# Fitting an antibody Fv to a RelE/ParE family toxin

A surface that mixes hydrophobic side chains with charged ones poses a chemical problem: a binder must cover the first kind without depriving the second of polar partners. The target here, an archaeal RelE/ParE family toxin of a type II toxin-antitoxin system, presented such a site across helices and a strand.

Target sequence: MTFTVTLASQPRKFIKKLSEPNLARVFKKLDALSSNPLPKGAKIVEGRREKTYRVRAGDIRILYTVFWEEKVVLISIIDRRPTAYR

Starting Fv: VH: EVQLQQPGPVLVKPGPSVKISCKASGFTSSIVMYHWVKQSHGKSLEWIGLVVSGLDLTYYNQQFKGKATLTVDTSSSTAYMDLNSLTSEDSAVYYCTRSTIGSGVMDVWGTGTTVTVSS VL: QIVLTQSPALMAASPGEKVTITCSVSSSVDDEDLHWYQQKSETSPKPWIYGTSNLASGVPVRFSGSGSGTSYSLTISSMEAEDAATYYCQQGDIFSVTFGGGTKLEIK

A model of the two together, with the target as the first chain:
Amino acid sequence: MTFTVTLASQPRKFIKKLSEPNLARVFKKLDALSSNPLPKGAKIVEGRREKTYRVRAGDIRILYTVFWEEKVVLISIIDRRPTAYR
Amino acid sequence: EVQLQQPGPVLVKPGPSVKISCKASGFTSSIVMYHWVKQSHGKSLEWIGLVVSGLDLTYYNQQFKGKATLTVDTSSSTAYMDLNSLTSEDSAVYYCTRSTIGSGVMDVWGTGTTVTVSS
Amino acid sequence: QIVLTQSPALMAASPGEKVTITCSVSSSVDDEDLHWYQQKSETSPKPWIYGTSNLASGVPVRFSGSGSGTSYSLTISSMEAEDAATYYCQQGDIFSVTFGGGTKLEIK
């Protein structure tokens, strides 16, 4: 079963700022979601209006919603976790 | 069936440019990476670069920057490579290929376009 | 710049012989990013082995791949006439790709 991965506006802009190694990590994760939208390590994000899942590519988190009937994975947010906090 | 269709052989003079199309059919992914590969007669494969359909991202092998320009028309599912300032060293077979977004493996290859630059 | 050196450049094998083709990489690479292609005369290359050891669809089980770091190989356990072709290794993630020089394998 293969899902179509679609990026919202924010992920499209964020991706353009990534270094090539980080972009490759994100793309590998997106490709994995097209095959299995609920991989091991996927977690539900609380407090979102739509049911939202999260996966990580290193220090980059990827938030998405799955449209099971349409076989679409909509990537709503891609961002980098703060690394400076303790 | 997933296919990449390229034009047949072209014969061109030194100096001007040539634009080679790569028409995709049978693809189901919303994000497609089109690569271009040069193969000179009797020689190895050289990666030219890639364009990512719909994301306005293009990456070039440094050796081909300024020589090749890669574009894609998402509405027609067609990738293009423009070669400028043609010399006899540009005579080769040029392939377009596809990889999935997360893999470096080129799993679909076009039929190839032979470009012959007359001297 | 990563350089892939294939060895030998040209070889011949009799039917039934074991064939091993090597790909040396100038700097260590991830084995998931090392791939092999088969090209026959007058045709486009075909994916043959991906991620070092995974056979592409339709590839006979007499083919295998192995390696890590800077040294990789493609092996044919028992040569058949249809295996005569040129084999290329490729390294790189999706944004930086290089190919080896090729190994032309002929049937004796």

The complex structures, and the binding effects judged from them, were computed rather than measured. Binder residues carry H: or L: for the heavy or light chain, numbered sequentially along each, and target residues have no prefix. Each design was made from the best one so far, called the parent, and its edits were carried forward only if it improved on that parent.

## 1. H:T100I

H:Thr100, in CDR-H3, only grazed Asp31. The H:T100I variant showed far poorer predicted binding. No reliable pose emerged, and so light a contact hardly explained the loss, although isoleucine may have been a poor neighbour for a carboxylate.

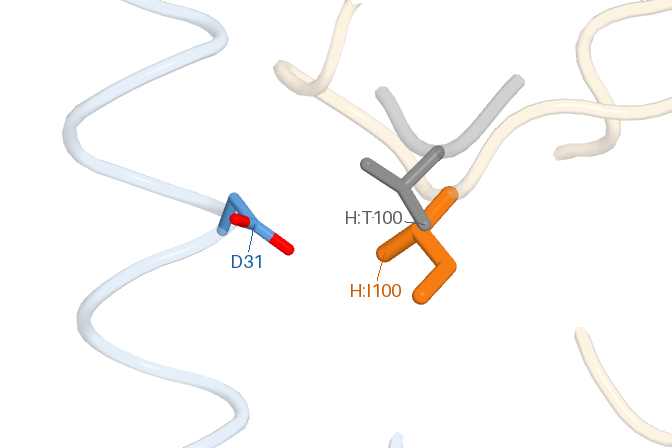
H:T100I is shown beside Asp31, with the old side chain gray, the new one orange and the target's residues blue. These views use one predicted model apiece and draw its polar contacts as dashes; the description keeps to bonds found in a majority of the models.

## 2. H:L55P

H:Leu55, in CDR-H2, lay against Arg12 and Phe27. With H:L55P introduced, the predicted affinity fell. Proline touched Ile15 instead and H:Val52 reached Phe27, but the hydrogen bond from the H:Gly54 backbone to Arg12 and the salt bridge from H:Asp56 to Lys16 disappeared. Proline's constrained backbone probably reshaped the loop.

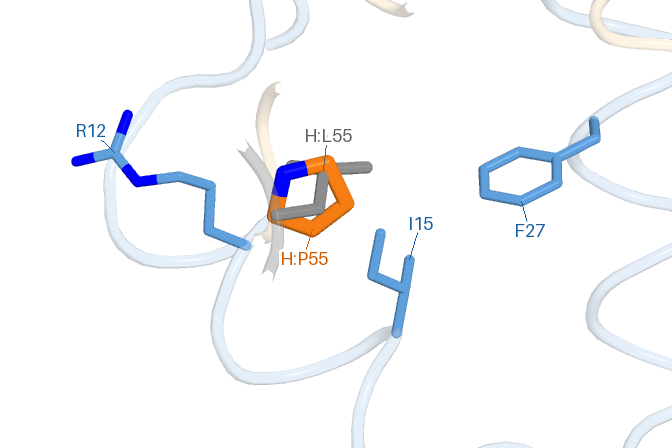
H:L55P is shown with Arg12, Ile15 and Phe27.

## 3. H:S30R/H:Y59K

H:Ser30, in CDR-H1, hydrogen-bonded to the Val5 backbone, while H:Tyr59, in CDR-H2, rested on Glu20. The computed verdict on H:S30R/H:Y59K was a loss. Arginine traded the hydrogen bond for contact with Thr4, lysine scarcely reached Glu20, and H:Leu57 met Phe27. An opposite charge may have been a poor substitute for ring packing, but the two effects could not be separated.

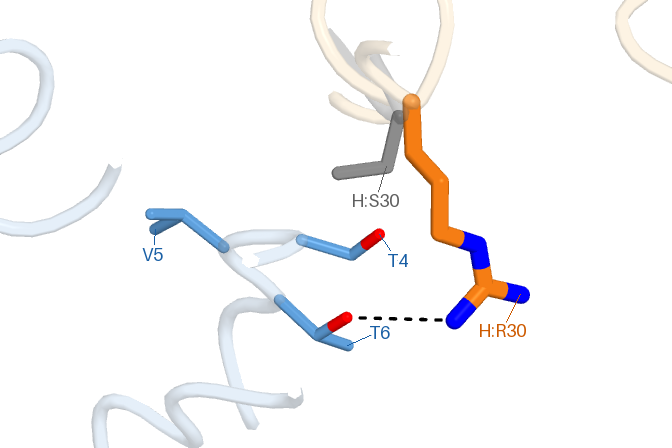
H:S30R is shown with Thr4, Val5 and Thr6.

## 4. L:F95W

L:Phe95, in CDR-L3, nestled among Glu20, Leu23, Ala24 and Phe27. Introduced into the binder, L:F95W gave a predicted affinity that was severely compromised. The complex could not be modelled with confidence. The larger indole probably did not fit where the phenyl ring had met the helix.

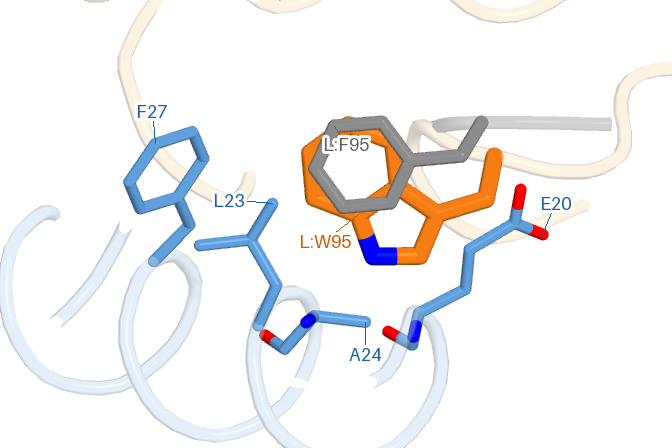
L:F95W is shown with Glu20, Leu23, Ala24 and Phe27.

## 5. H:S30T

This edit added a methyl group to H:Ser30, the hydrogen-bond partner of the Val5 backbone. The variant was expected to bind about as well as the parent, which was retained. Threonine lost that bond and leaned on Thr4, apparently an even exchange.

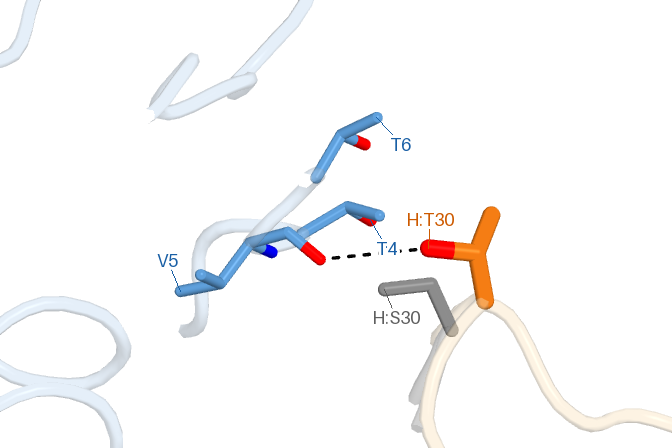
H:S30T is shown with Thr4, Val5 and Thr6.

## 6. H:L55I/L:F95P

H:Leu55 touched Arg12 and Phe27, and L:Phe95 covered Glu20, Leu23, Ala24 and Phe27. For predicted binding, H:L55I/L:F95P was highly detrimental. No dependable pose was found. Removal of the aromatic ring was a plausible cause, though neither edit was tested alone.

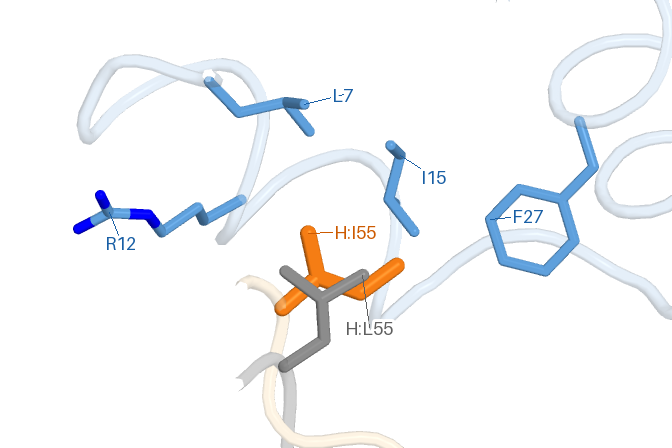
H:L55I is shown with Leu7, Arg12, Ile15 and Phe27.

## 7. H:G54Q

H:Gly54, in CDR-H2, hydrogen-bonded to Arg12 through its backbone. The H:G54Q variant showed better predicted binding and became the parent. Glutamine kept that bond and added one from its side chain to Arg12. The H:Leu55 backbone also bonded to Lys16, while H:Asp56 lost its salt bridge to Lys16 and H:Ile101 its packing against Asp31. An amide is a good acceptor for arginine, and the new bonds apparently outweighed the losses.

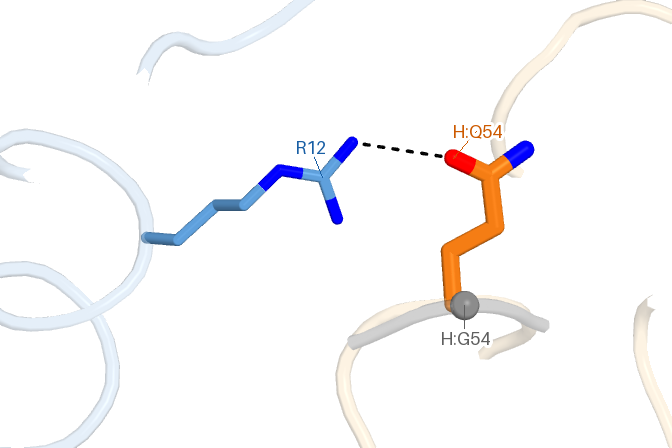
H:G54Q is shown with Arg12.

## 8. L:F95Y

This edit placed a hydroxyl on L:Phe95, whose ring contacted Glu20, Leu23, Ala24 and Phe27. The computed verdict was a large loss. Tyrosine kept only the contact with Glu20. As with tryptophan, a longer ring system bearing a polar group seemed ill suited to this close, largely nonpolar patch.

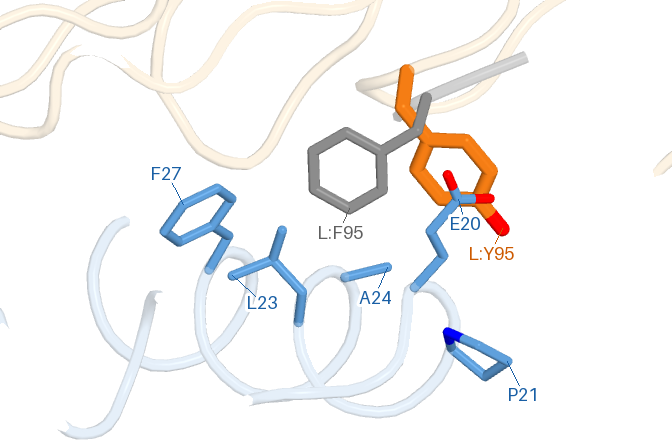
L:F95Y is shown with Glu20, Pro21, Leu23, Ala24 and Phe27.

## 9. H:Y59G

H:Tyr59 lay against Glu20. Introduced into the parent, H:Y59G left the predicted affinity badly compromised. No trustworthy pose remained. Glycine both removes a packing surface and loosens the backbone, and either effect could have mattered.

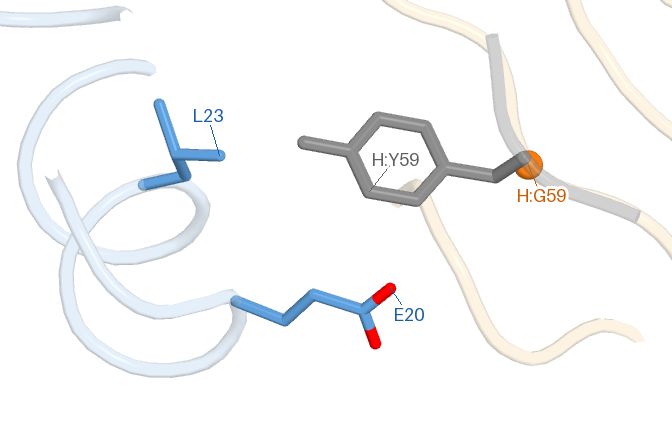
H:Y59G is shown with Glu20 and Leu23.

## 10. H:S30M/H:I101L

In this parent, H:Ser30 just brushed Thr4, and H:Ile101, in CDR-H3, sat against Phe27 and Leu30. The H:S30M/H:I101L variant was expected to bind less tightly than the parent. Methionine contacted Thr4 and Thr6, and leucine reached Asp31 as well as Phe27 and Leu30. However, hydrogen bonds from the H:Leu55 backbone to Lys16 and from H:Thr100 to Asp31 were lost. The extra packing perhaps failed to repay them, with either edit possibly responsible.

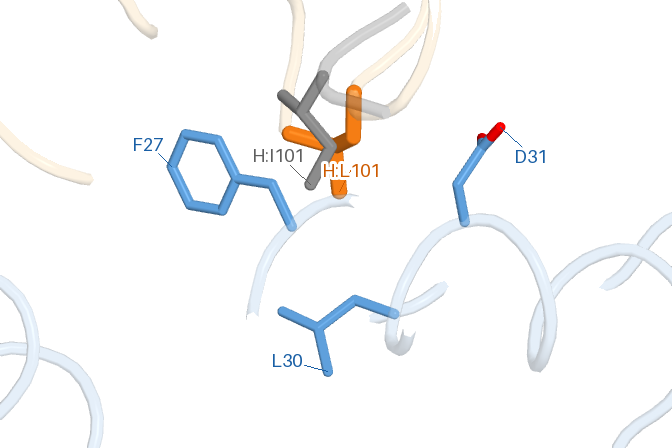
H:I101L is shown with Phe27, Leu30 and Asp31.

## 11. H:L55V

H:Leu55 now touched Arg12, Ile15 and Phe27, and its backbone bonded to Lys16. For predicted binding, H:L55V was beneficial, and the edit was carried forward. Valine kept only the contacts with Arg12 and Ile15, and H:Gln54 lost its backbone bond to Arg12. In return, H:Ser30 settled against Thr4, and H:Ile31 both packed against Val5 and formed a backbone-to-backbone hydrogen bond with it. A shorter hydrophobic residue, free of proline's constraint, may have let CDR-H1 approach the strand.

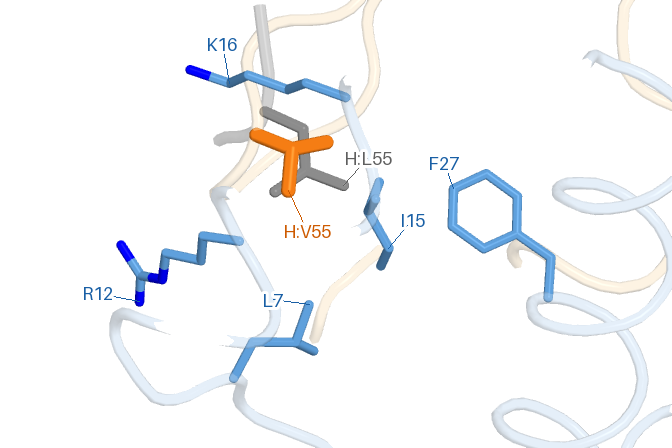
H:L55V is shown with Leu7, Arg12, Ile15, Lys16 and Phe27.

## 12. H:I101A

H:Ile101 rested on Phe27 and Leu30. With H:I101A introduced, the modelled affinity fell. Alanine reached only Phe27, while H:Ile31 lost its backbone bond to Val5 and H:Gln54 its packing against Arg12. A methyl group was probably too small to seat the heavy chain as before.

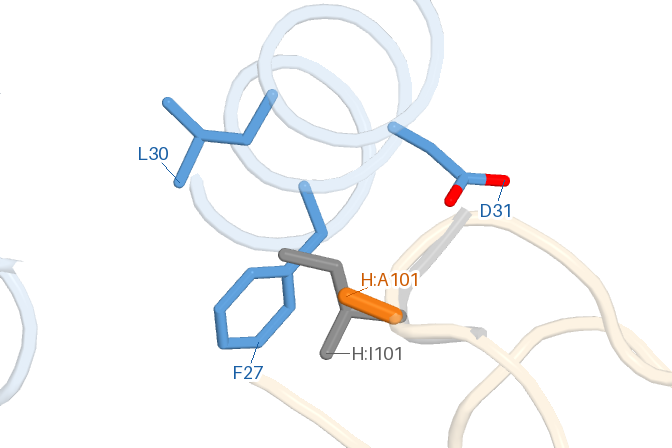
H:I101A is shown with Phe27, Leu30 and Asp31.

## 13. H:S29Y

H:Ser29, in CDR-H1, made only glancing contact with Thr4, Val5 and Thr6. The computed verdict on H:S29Y was neutral, and the parent stood. Tyrosine engaged those residues no more closely, although the H:Gly102 backbone gained a hydrogen bond to Lys28. The ring probably remained mostly in solvent.

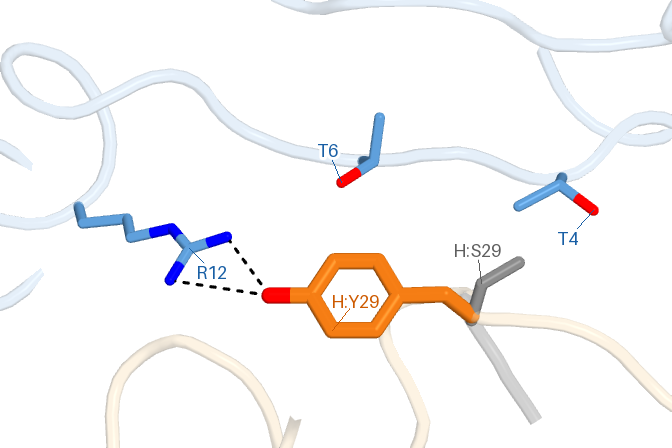
H:S29Y is shown with Thr4, Thr6 and Arg12.

## 14. H:I101V/L:I94L

H:Ile101 contacted Phe27 and Leu30, and L:Ile94, in CDR-L3, contacted Ala24 and Phe27. Introduced together, H:I101V/L:I94L gave an improved predicted affinity, and this design became the parent. Valine kept Phe27 and bonded to Asp31 through its backbone, while leucine touched only Ala24. The H:Gly102 backbone gained hydrogen bonds to Lys28 and Asp31, and L:Glu32 lost its salt bridge to Lys28. The repacking may have brought the CDR-H3 backbone closer to the helix, but the credit belonged to the pair.

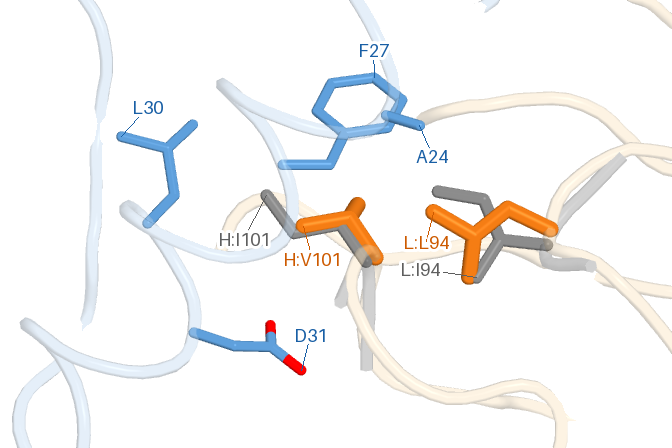
H:I101V/L:I94L is shown with Ala24, Phe27, Leu30 and Asp31.

## 15. H:Q54W

H:Gln54 by now hydrogen-bonded to Thr6 and to the backbones of Val5 and Leu7, and lay against Thr6 and Arg12. The H:Q54W variant was expected to bind far less tightly than the parent. Its placement on the target was uncertain. A bulky indole presumably could not replace an amide that both donates and accepts hydrogen bonds.

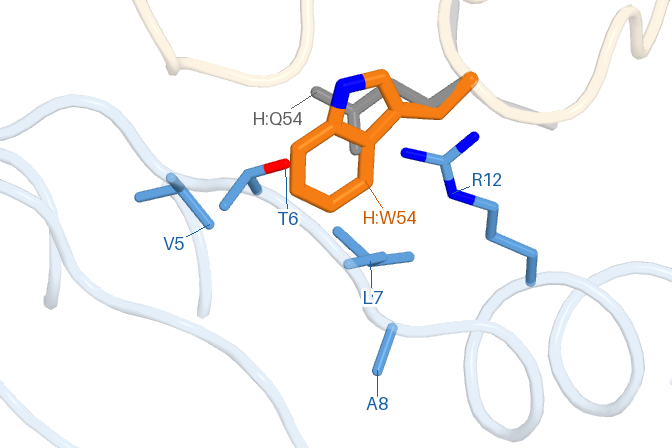
H:Q54W, laid onto the parent's pose, is shown with Val5, Thr6, Leu7, Ala8 and Arg12.

## 16. H:V55S

H:Val55 sat against Arg12 and Ile15. For predicted binding, H:V55S was strongly detrimental. The Fv adopted a different pose, with serine against Asp31. The benefit of shortening leucine to valine therefore seemed to depend on keeping enough nonpolar surface for Ile15 and the aliphatic stem of Arg12.

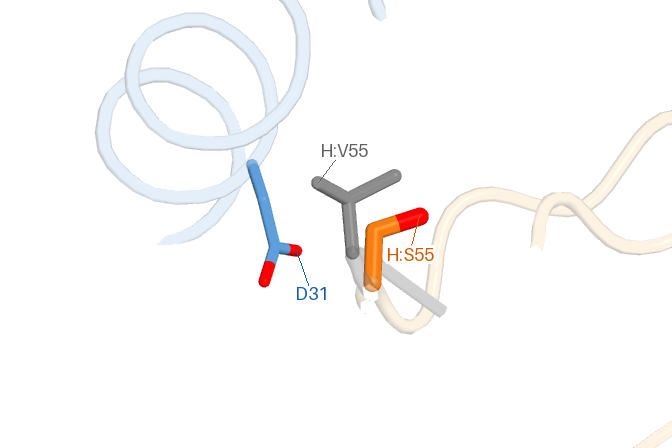
H:V55S is shown with Asp31, with the parent laid onto the new pose.

## 17. H:Q54G/H:V101L

H:Gln54 engaged Val5, Thr6, Leu7 and Arg12, while H:Val101 touched Phe27 and bonded to Asp31 through its backbone. The computed verdict on H:Q54G/H:V101L was a heavy loss. Glycine barely reached Arg12, and leucine contacted Phe27, Leu30 and Asp31 without the backbone bond. H:Ser30 lost its packing against Thr4, and H:Ile31 its hold on Val5. Release of the strand was a likely cause, although the share of each edit remained unknown.

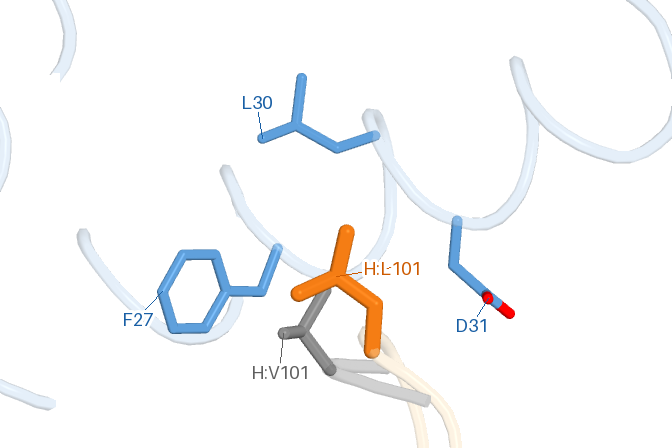
H:V101L is shown with Phe27, Leu30 and Asp31.

## 18. H:S103T

H:Ser103, in CDR-H3, only skimmed Asp31. The H:S103T variant showed much poorer predicted binding. Threonine made no consistent target contact. H:Ile31 left Val5 for Phe27, H:Gln54 lost its hydrogen bond to Thr6, and H:Leu57 and H:Val101 met Leu23 and Lys28, respectively. The local contacts did not explain why one methyl group caused so wide a rearrangement.

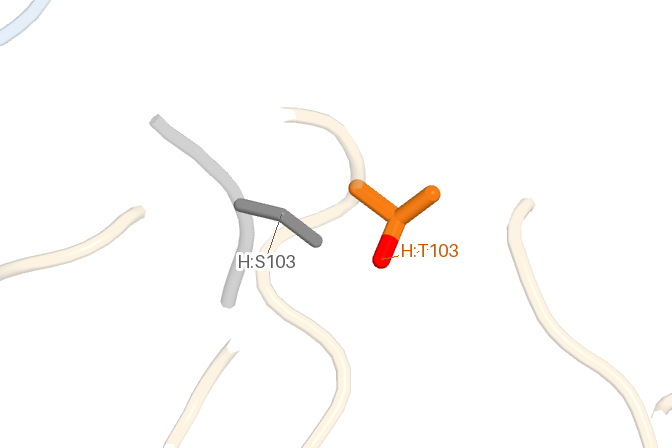
H:S103T is shown with the parent laid onto the new pose and no target residue near enough to draw.

## The resulting Fv

The best overall was design 14, which carried H:G54Q/H:L55V/H:I101V/L:I94L. It was predicted to bind far better than the starting Fv, and its interface was modelled with confidence.

Final Fv: VH: EVQLQQPGPVLVKPGPSVKISCKASGFTSSIVMYHWVKQSHGKSLEWIGLVVSQVDLTYYNQQFKGKATLTVDTSSSTAYMDLNSLTSEDSAVYYCTRSTVGSGVMDVWGTGTTVTVSS VL: QIVLTQSPALMAASPGEKVTITCSVSSSVDDEDLHWYQQKSETSPKPWIYGTSNLASGVPVRFSGSGSGTSYSLTISSMEAEDAATYYCQQGDLFSVTFGGGTKLEIK

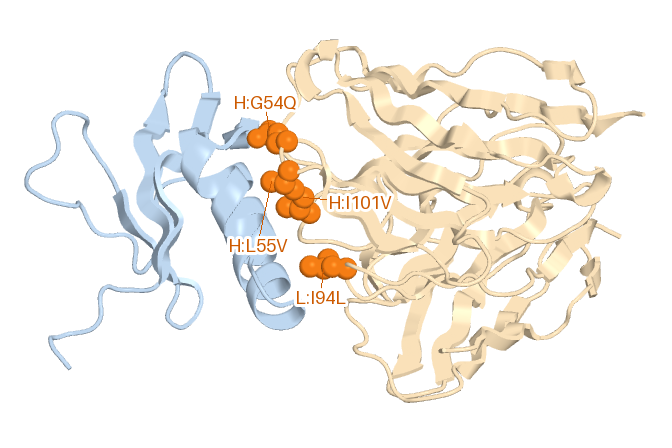
The whole final complex is shown with the target pale blue, the binder pale orange and the side chains that differ from the start as orange spheres.

## What the target asked of a binder

On the helical surface, the predictions favored closely fitted hydrophobic residues. L:Phe95 covered Glu20, Leu23, Ala24 and Phe27, flanked by H:Tyr59 on Glu20 and L:Leu94 on Ala24. H:Met33, H:Val52 and H:Val101 also gathered around Phe27. Valine was preferred at H:55, against Arg12 and Ile15. H:101 appeared to need an aliphatic side chain larger than alanine, with valine doing best in the company of L:Leu94.

Around this core, they favored hydrogen bonds from uncharged groups. The H:Gln54 amide, H:Ser30 and the H:Ile31 backbone held the strand from Val5 to Leu7, while H:Thr100 and the CDR-H3 backbone met Asp31, with H:Gly102 also reaching Lys28. None of the starting salt bridges remained.

The predictions tolerated tyrosine at H:29 and threonine at H:30 without rewarding either. They argued against tyrosine or tryptophan at L:95, glycine or tryptophan at H:54, proline or serine at H:55, and glycine at H:59. They also disfavored isoleucine at H:100 and threonine at H:103, where light contact with the target had not meant freedom to change.